Client: The site on this MarR family transcriptional regulator from Variovorax is a helical surface where acidic side chains lie beside alanines, histidines and a phenylalanine. How does a nanobody cover the nonpolar parts without stranding the charges away from water?

The target is: MSAAVPGALDFCLALTHAQAGLARRLDDDLGAFHGLNFGDFTLLYLLMRSDHGRLPMPGLAHSLGLPVSALIRKMVLLEKTGLAERVAGPDTDARRHAALRPGGRRLVQDAVATVEAHCKEALRPVEPECLRAAHTALVAMSAMSGDNPPHGRAPACASG

The starting nanobody is: QLQLVESGGGLVQAGGSLRLSCTASGSTRLMGWFRQGPGKEREFVAYIRVSSGSTYYADSVKGRFTISRDNAKNTLYLQMNSLKSEDTAVYYCAATTESRTRGLVWGKGTRVTVSS

Structure prediction before any mutation:
Amino acid sequence: MSAAVPGALDFCLALTHAQAGLARRLDDDLGAFHGLNFGDFTLLYLLMRSDHGRLPMPGLAHSLGLPVSALIRKMVLLEKTGLAERVAGPDTDARRHAALRPGGRRLVQDAVATVEAHCKEALRPVEPECLRAAHTALVAMSAMSGDNPPHGRAPACASG
Amino acid sequence: QLQLVESGGGLVQAGGSLRLSCTASGSTRLMGWFRQGPGKEREFVAYIRVSSGSTYYADSVKGRFTISRDNAKNTLYLQMNSLKSEDTAVYYCAATTESRTRGLVWGKGTRVTVSS
């Protein structure tokens, strides 16, 4: 039977469709009830999880899948609303770090429950074994965008 | 043009319950509740997506509050159980429509006071 591995194009199109649908629903609801789009939530959430609420701009851009120029544009808007700011690093005057402001921390803390609920709903039909394997695959795919791609492979998802 | 009218607020002892209602004058896409306690900023409480019935809650109220909607009456409810003094606030109904995709339409609010 056709429990074969999907073609690479078919898989990536499915990933694109899944991400777009989740992002669209989150953009709608976060926008209405939290004043955030999902991209800005993701940015602020990564800062909240980081040591001291700060991350180097190039690393943050990489984590968001953005060129640094696009991250700078996002930061300009977040600075205007007091949610985040660009700051100097520990040993330089260059403003090459993004930092979370208290208003941004409060906004993300309020929004996390909404985002988690949406993520749980989106994943409700997914068996735990498949979720684990899929997450491993997504991490491996993300690592391929770096200069030194890893060589390992994620464990297979349960047949399905 | 969309109007939201809340009711059901009042004084209640800690541990008690109240049910808030919000009737909308027209079609809504998302409906929910915010609250503003004394000296605090307005904060999100819960919302429902009208098309699917999916519900979403702030962590501070999960397990104690239930949001629901009666489609026939175009009325949103917030069942508040196990009330605590920190739940004391003015509760605001809020909604979006299909034609108003940004920002919320707000009701005037209903006061809930939880006494110890």

Consultant: We can compare mutants with the baseline, meaning the best design so far. Every structure and change in binding here is computed, not measured. Numbering runs sequentially along each chain, not by an antibody scheme, and all edits are in the binder.

Client: How would you characterise the impact of p.Tyr56Gln on the bound state?

Consultant: It is predicted to be destabilised. Tyr56 lies against the target's Ala117 and His118, and with glutamine no reliable pose emerges. The ring's broad surface probably matters, and tyrosine stays.

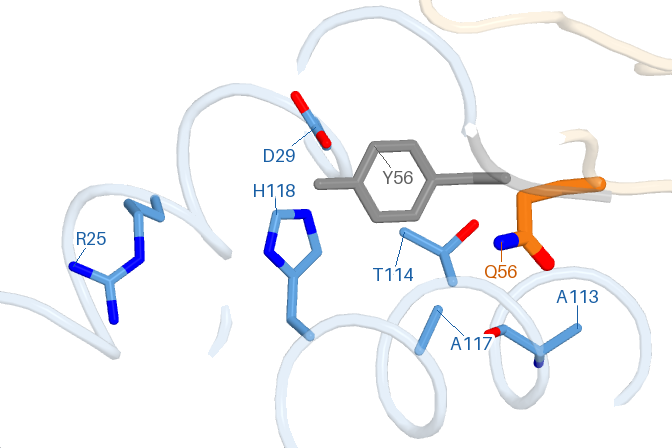
The p.Tyr56Gln edit near target Thr114, Ala117 and His118, with the old side chain gray, the new one orange and target residues blue. Here and below, any dashes link polar atoms that lie close in one sampled model; the discussion ignores those that don't recur across predictions.

Client: Does p.Thr28Val/p.Arg100Ser/p.Gly103Glu bring about stronger binding than the baseline's?

Consultant: Yes, much stronger binding is predicted. None of these positions holds a steady target contact before or after, but the binder's Arg102 now rests against target Asp27 and Asp28, forming a salt bridge with the latter. The effect may be indirect, through loop shape, and no single edit can take the credit. All three enter the baseline.

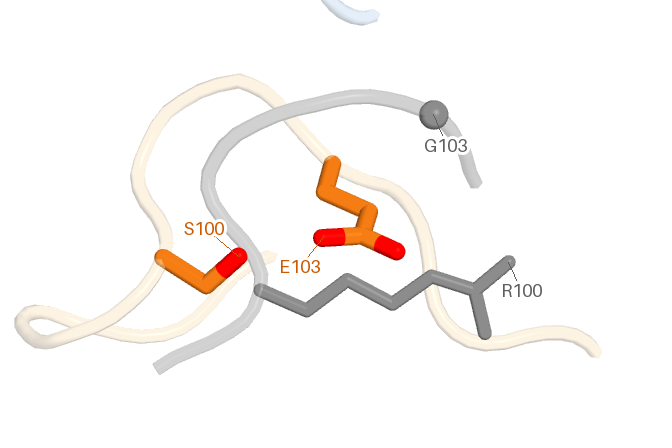
The p.Arg100Ser and p.Gly103Glu edits, with no target residue near enough to draw.

Client: What's the effect of p.Thr101Pro on binding?

Consultant: Positive, as modelled. Thr101 only grazes target Asp28 and Ala32, whereas proline settles against Asp28 and may stiffen the loop. Elsewhere, binder Arg29 gains a salt bridge to target Asp29, and binder Asp59 gains a backbone hydrogen bond to target Asp110, though that brings like charges together. Binder Tyr47 loses its contacts with target Asp29 and His118. Despite that cost, proline is carried forward.

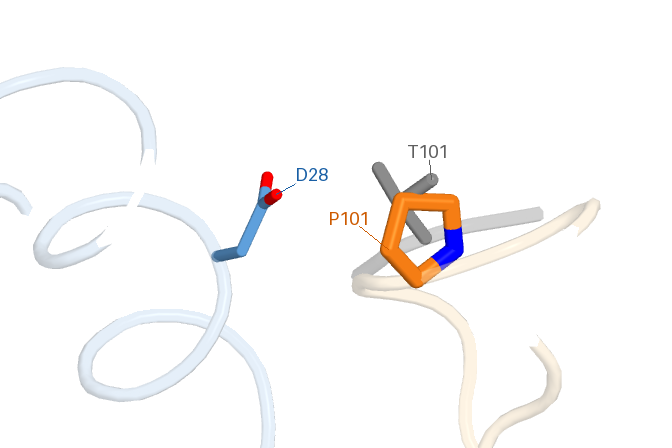
The p.Thr101Pro edit beside target Asp28.

Client: What does p.Arg29Tyr/p.Glu103Gly do to the bound state?

Consultant: It stabilises it, according to the prediction. Arg29's salt bridge to target Asp29 gives way to a tyrosine that lies against target Asp28 and hydrogen-bonds to it. Position 103 has no lasting contact either way. Binder Tyr47 recovers its lost contacts, while binder Asp59 loses both its hydrogen bond and its like-charge encounter with target Asp110. The two edits cannot be judged separately, and together they make the new baseline.

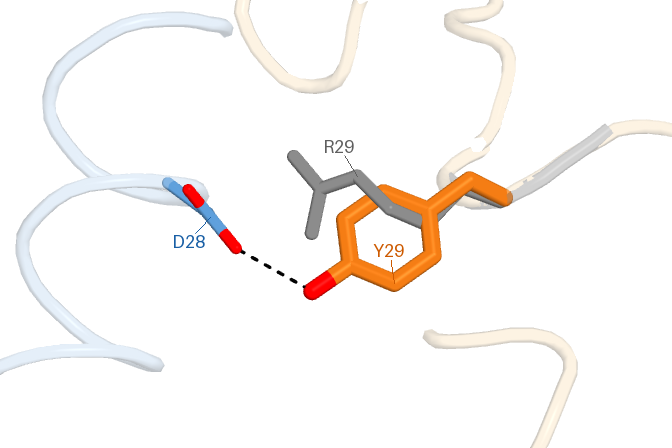
The p.Arg29Tyr edit beside target Asp28, with the old binder laid onto the new pose.

Client: Does p.Met31Glu/p.Pro101Thr bind more strongly than that baseline?

Consultant: No, predicted binding weakens greatly. Position 31 only brushes target Phe33 with either side chain. Threonine gives up proline's contact with target Asp28, and binder Arg102 lets go of Asp27 and Asp28. New packing between binder Tyr56 and target Glu121 does not compensate, and neither edit is kept.

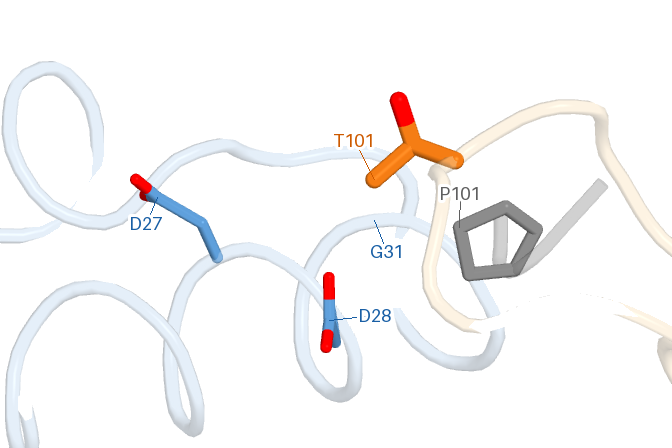
The p.Pro101Thr edit near target Asp27, Asp28 and Gly31, with the old binder laid onto the new pose.

Client: How does p.Ser52Arg/p.Tyr56Gln affect binding?

Consultant: Negatively, and by a large predicted margin. Ser52 hardly reaches target Glu121, while arginine forms a salt bridge with it. But Tyr56's packing against target Ala117 and His118 goes, along with the hydrogen bond it makes to Glu121 in this baseline, and glutamine lies against Ala113 and Thr114 instead. Binder Tyr47, Arg49 and Ser54 also lose contacts with target His118, Arg25 and Glu121, respectively. One salt bridge seems a poor exchange for that network, so the baseline stands.

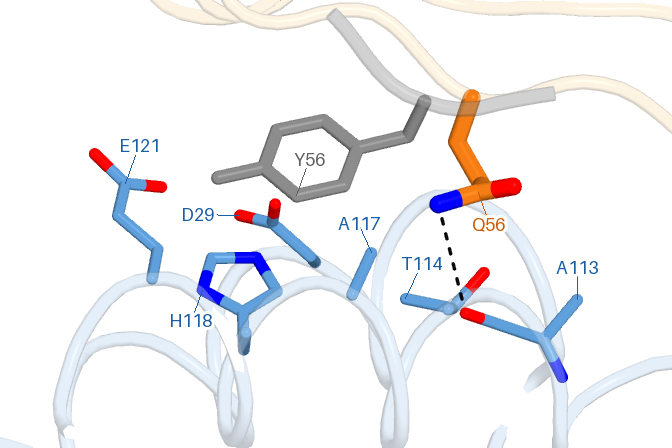
The p.Tyr56Gln edit among target Ala113, Thr114, Ala117, His118 and Glu121.

Client: How would you describe the bound state after p.Leu104Trp?

Consultant: Strongly destabilised, in the prediction. Leu104 sits against target Ala32 and Phe33, and the tryptophan mutant cannot be placed with confidence. Its double ring may be too bulky for that spot. Leucine stays.

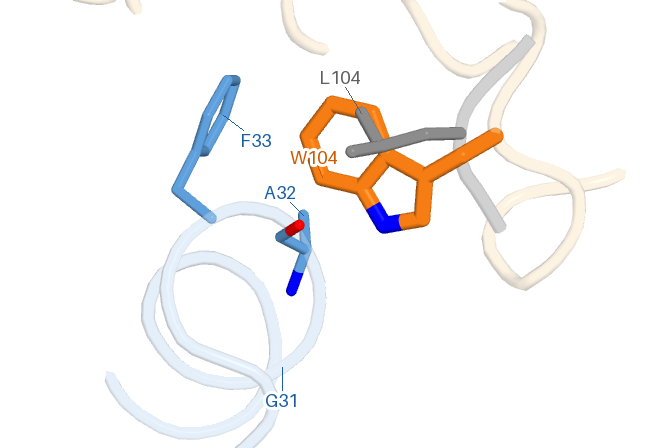
The p.Leu104Trp edit near target Gly31, Ala32 and Phe33, with the mutant laid onto the earlier pose.

Client: Does p.Pro101Thr alone strengthen binding?

Consultant: No, computed binding is far weaker, so proline stays. Position 101 loses target Asp28, and binder Arg102 again loses Asp27 and Asp28, this time with no edit at position 31. I infer that proline helps position its neighbour in this baseline. That depends on context, since Arg102 makes those contacts beside Thr101 in an earlier design.

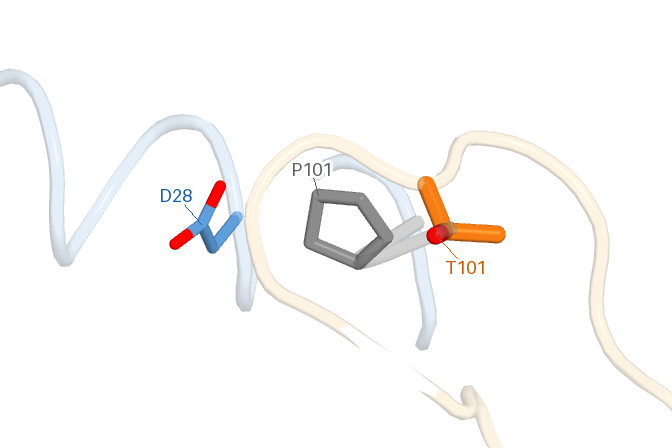
The p.Pro101Thr edit beside target Asp28.

Client: What's the effect of p.Met31Ile/p.Pro101Glu, briefly?

Consultant: Strongly negative, as predicted binding goes. Isoleucine, like methionine, only skims target Phe33. Glutamate loses proline's packing against target Asp28, and binder Arg102 loses its packing and salt bridge there too. An acid is an unpromising neighbour for aspartates, but neutral threonine also fares badly, so the missing proline is the simpler explanation. Both edits are dropped.

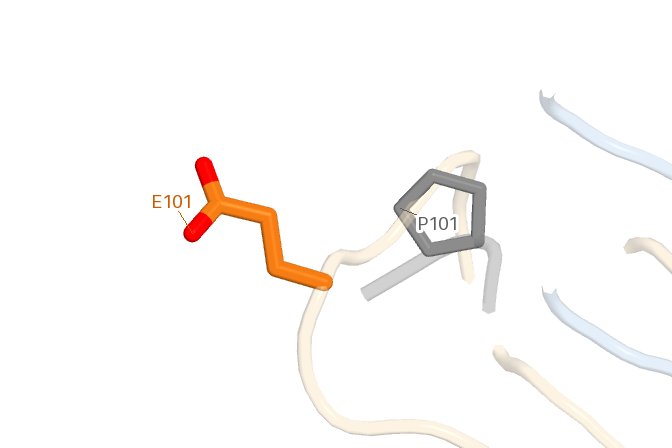
The p.Pro101Glu edit, with the old binder laid onto the new pose and no target residue near enough to draw.

Client: How does the bound state respond to p.Tyr47Thr/p.Arg49Asn/p.Arg102Lys?

Consultant: It is predicted to be severely destabilised. In the baseline, Tyr47 hydrogen-bonds to target Asp29 and His118 and lies against Asp29, Phe33 and Thr114. Arg49 rests on target Arg25 and pairs its charge with Asp29, while Arg102 pairs with target Asp28. The mutant has no dependable pose, so I cannot divide the blame, and all three baseline residues remain.

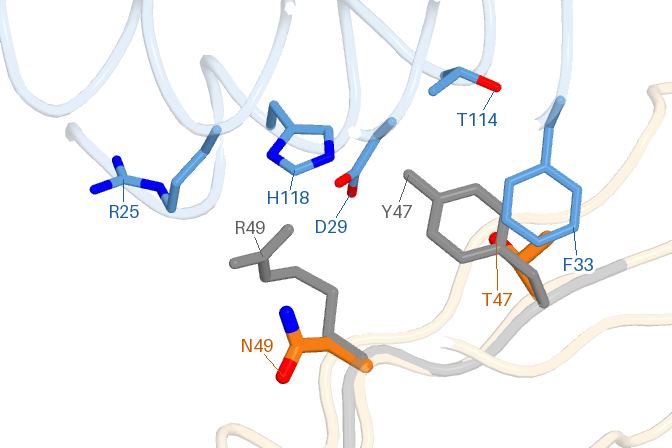
The p.Tyr47Thr and p.Arg49Asn edits near target Arg25, Asp29, Phe33, Thr114 and His118, with the mutant laid onto the earlier pose.

Client: Does p.Tyr29Gln/p.Arg49His give stronger binding than the baseline?

Consultant: No, binding is expected to weaken sharply, and the pair is set aside. Tyr29 normally engages target Asp28, and Arg49 bridges to target Asp29, but this mutant finds no convincing pose. Glutamine lacks the ring, and histidine is shorter than arginine and mostly uncharged, so either could contribute.

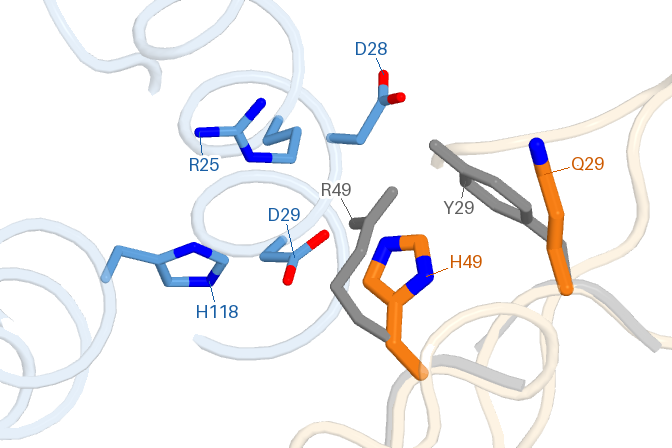
The p.Tyr29Gln and p.Arg49His edits near target Arg25, Asp28, Asp29 and His118, with the mutant laid onto the earlier pose.

Client: And the effect of p.Arg49Tyr?

Consultant: Negative, with a large predicted loss. Arginine's contacts with target Arg25 and Asp29 give way to an uncertain pose, and here position 49 is the only change. Tyrosine, histidine and asparagine all lack a long, positively charged side chain, which suggests that the salt bridge matters. Arginine is retained.

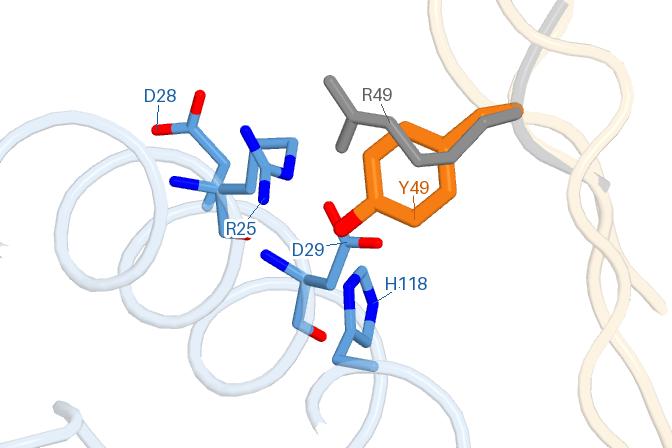
The p.Arg49Tyr edit near target Arg25, Asp28, Asp29 and His118, with the mutant laid onto the earlier pose.

Client: How would you characterise the impact of p.Tyr56Asn?

Consultant: The modelled bound state is greatly destabilised. Asparagine trades tyrosine's contacts with target Ala117, His118 and Glu121 for Ala113 and Thr114, hydrogen-bonding to the latter. Binder Arg49 gains contacts with the target's His118 and Arg25 backbone, but binder Tyr47 and Ser54 lose their hydrogen bonds to His118 and Glu121, and binder Asp59 nears the like charge of target Asp110. As with glutamine, an amide seems unable to stand in for the ring. Tyrosine stays.

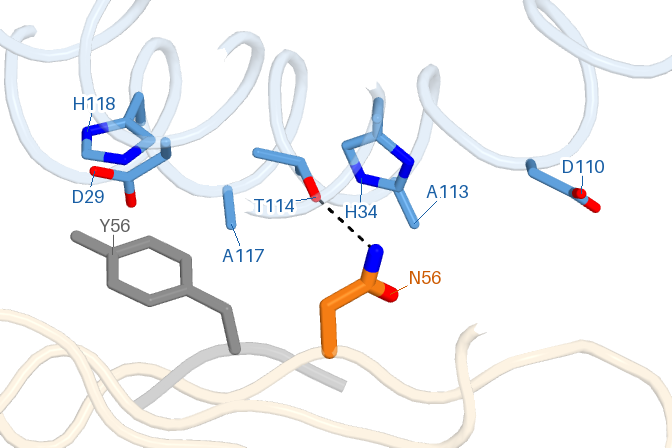
The p.Tyr56Asn edit among target Asp110, Ala113, Thr114, Ala117 and His118.

Client: Does stronger binding result from p.Leu30Lys/p.Pro101Thr/p.Arg102Lys?

Consultant: No, the prediction is far weaker binding. Leu30 ordinarily lies against target Asp29 and Phe33, while Pro101 and Arg102 meet target Asp28. The mutant yields no trustworthy pose and is not kept. Since p.Pro101Thr is very costly by itself, this says little about either lysine.

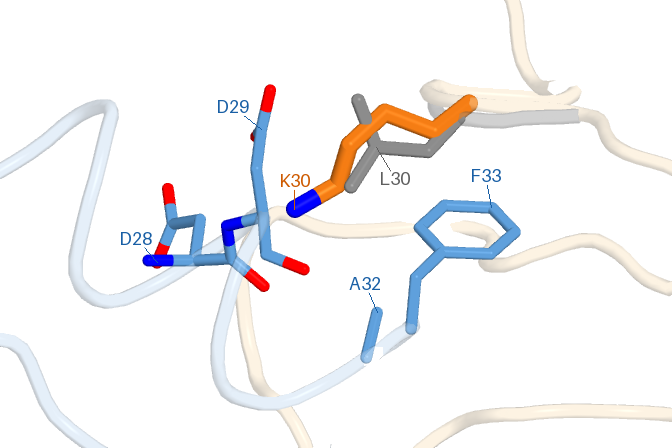
The p.Leu30Lys edit near target Asp28, Asp29, Ala32 and Phe33, with the mutant laid onto the earlier pose.

Client: What's your short verdict on p.Leu104Tyr?

Consultant: Strongly negative for predicted binding. Leucine's fit against target Ala32 and Phe33 is again replaced by an unreliable pose. With both tyrosine and tryptophan faring badly, I infer that this spot prefers a smaller, aliphatic side chain. The baseline is unchanged.

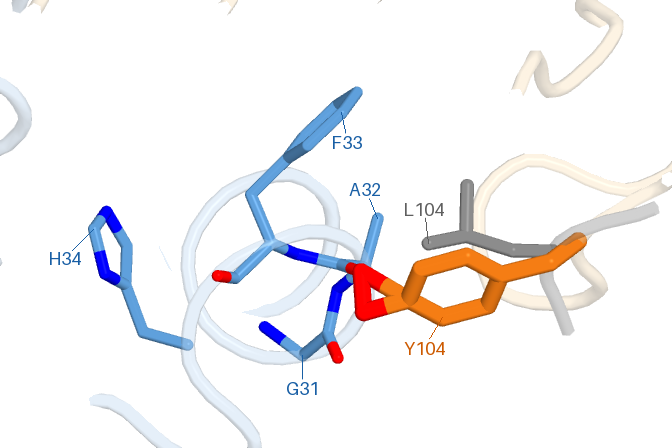
The p.Leu104Tyr edit near target Gly31, Ala32, Phe33 and His34.

Client: What happens to the bound state with p.Tyr29Lys/p.Ser52Asp/p.Ser99Thr?

Consultant: It is computed to be much less stable, so none of these is adopted. In the baseline, Tyr29 engages target Asp28, Ser52 just reaches target Glu121, and Ser99 has no consistent contact. Losing the ring or placing an acid near Glu121 could hurt, but without a credible mutant pose the contacts cannot settle it.

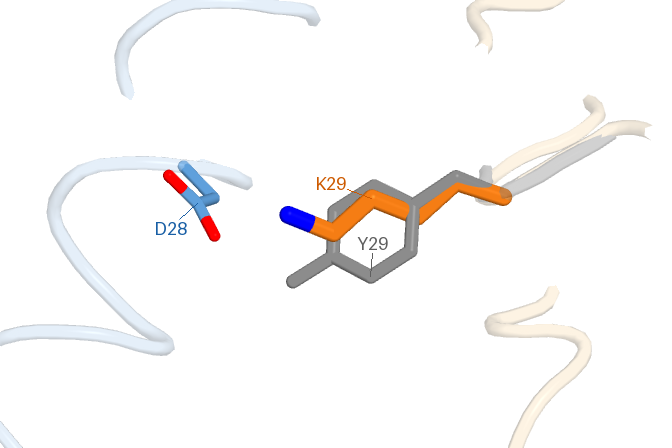
The p.Tyr29Lys edit beside target Asp28, with the mutant laid onto the earlier pose.

Client: Which design ranks highest overall?

Consultant: The one carrying p.Thr28Val/p.Arg29Tyr/p.Arg100Ser/p.Thr101Pro, with position 103 back at glycine. It is predicted to bind far better than the start, and its interface is modelled with confidence.

Its sequence is: QLQLVESGGGLVQAGGSLRLSCTASGSVYLMGWFRQGPGKEREFVAYIRVSSGSTYYADSVKGRFTISRDNAKNTLYLQMNSLKSEDTAVYYCAATTESSPRGLVWGKGTRVTVSS

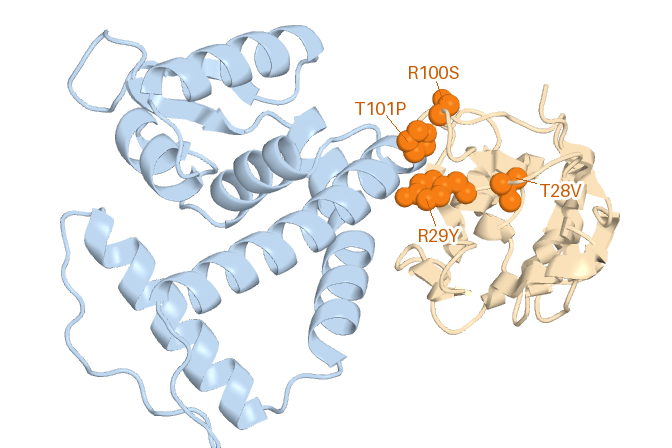
The whole final complex, with the target pale blue, the binder pale orange and side chains that differ from the start as orange spheres.

Client: So what does this target want from a binder?

Consultant: The predictions favor nonpolar cover for target Phe33, supplied by binder Leu30, Phe34, Phe44, Tyr47 and Leu104, with polar partners for the nearby acids. Target Asp29 takes a salt bridge from Arg49 and a hydrogen bond from Tyr47. Target Asp28 takes the same pairing from Arg102 and Tyr29, with Pro101 packed alongside and probably shaping the loop. Binder Tyr56 covers target Ala117 and His118 and joins binder Ser54 in hydrogen-bonding to Glu121.

Single edits give the clearest support to arginine at 49, tyrosine at 56, proline at 101 and leucine at 104, while the rest relies on contacts or combined edits. The predictions disfavor losing the charge at 49, amides at 56, replacing the proline, and large aromatics at 104. They also favor keeping an existing network of contacts over gaining one new salt bridge at its expense.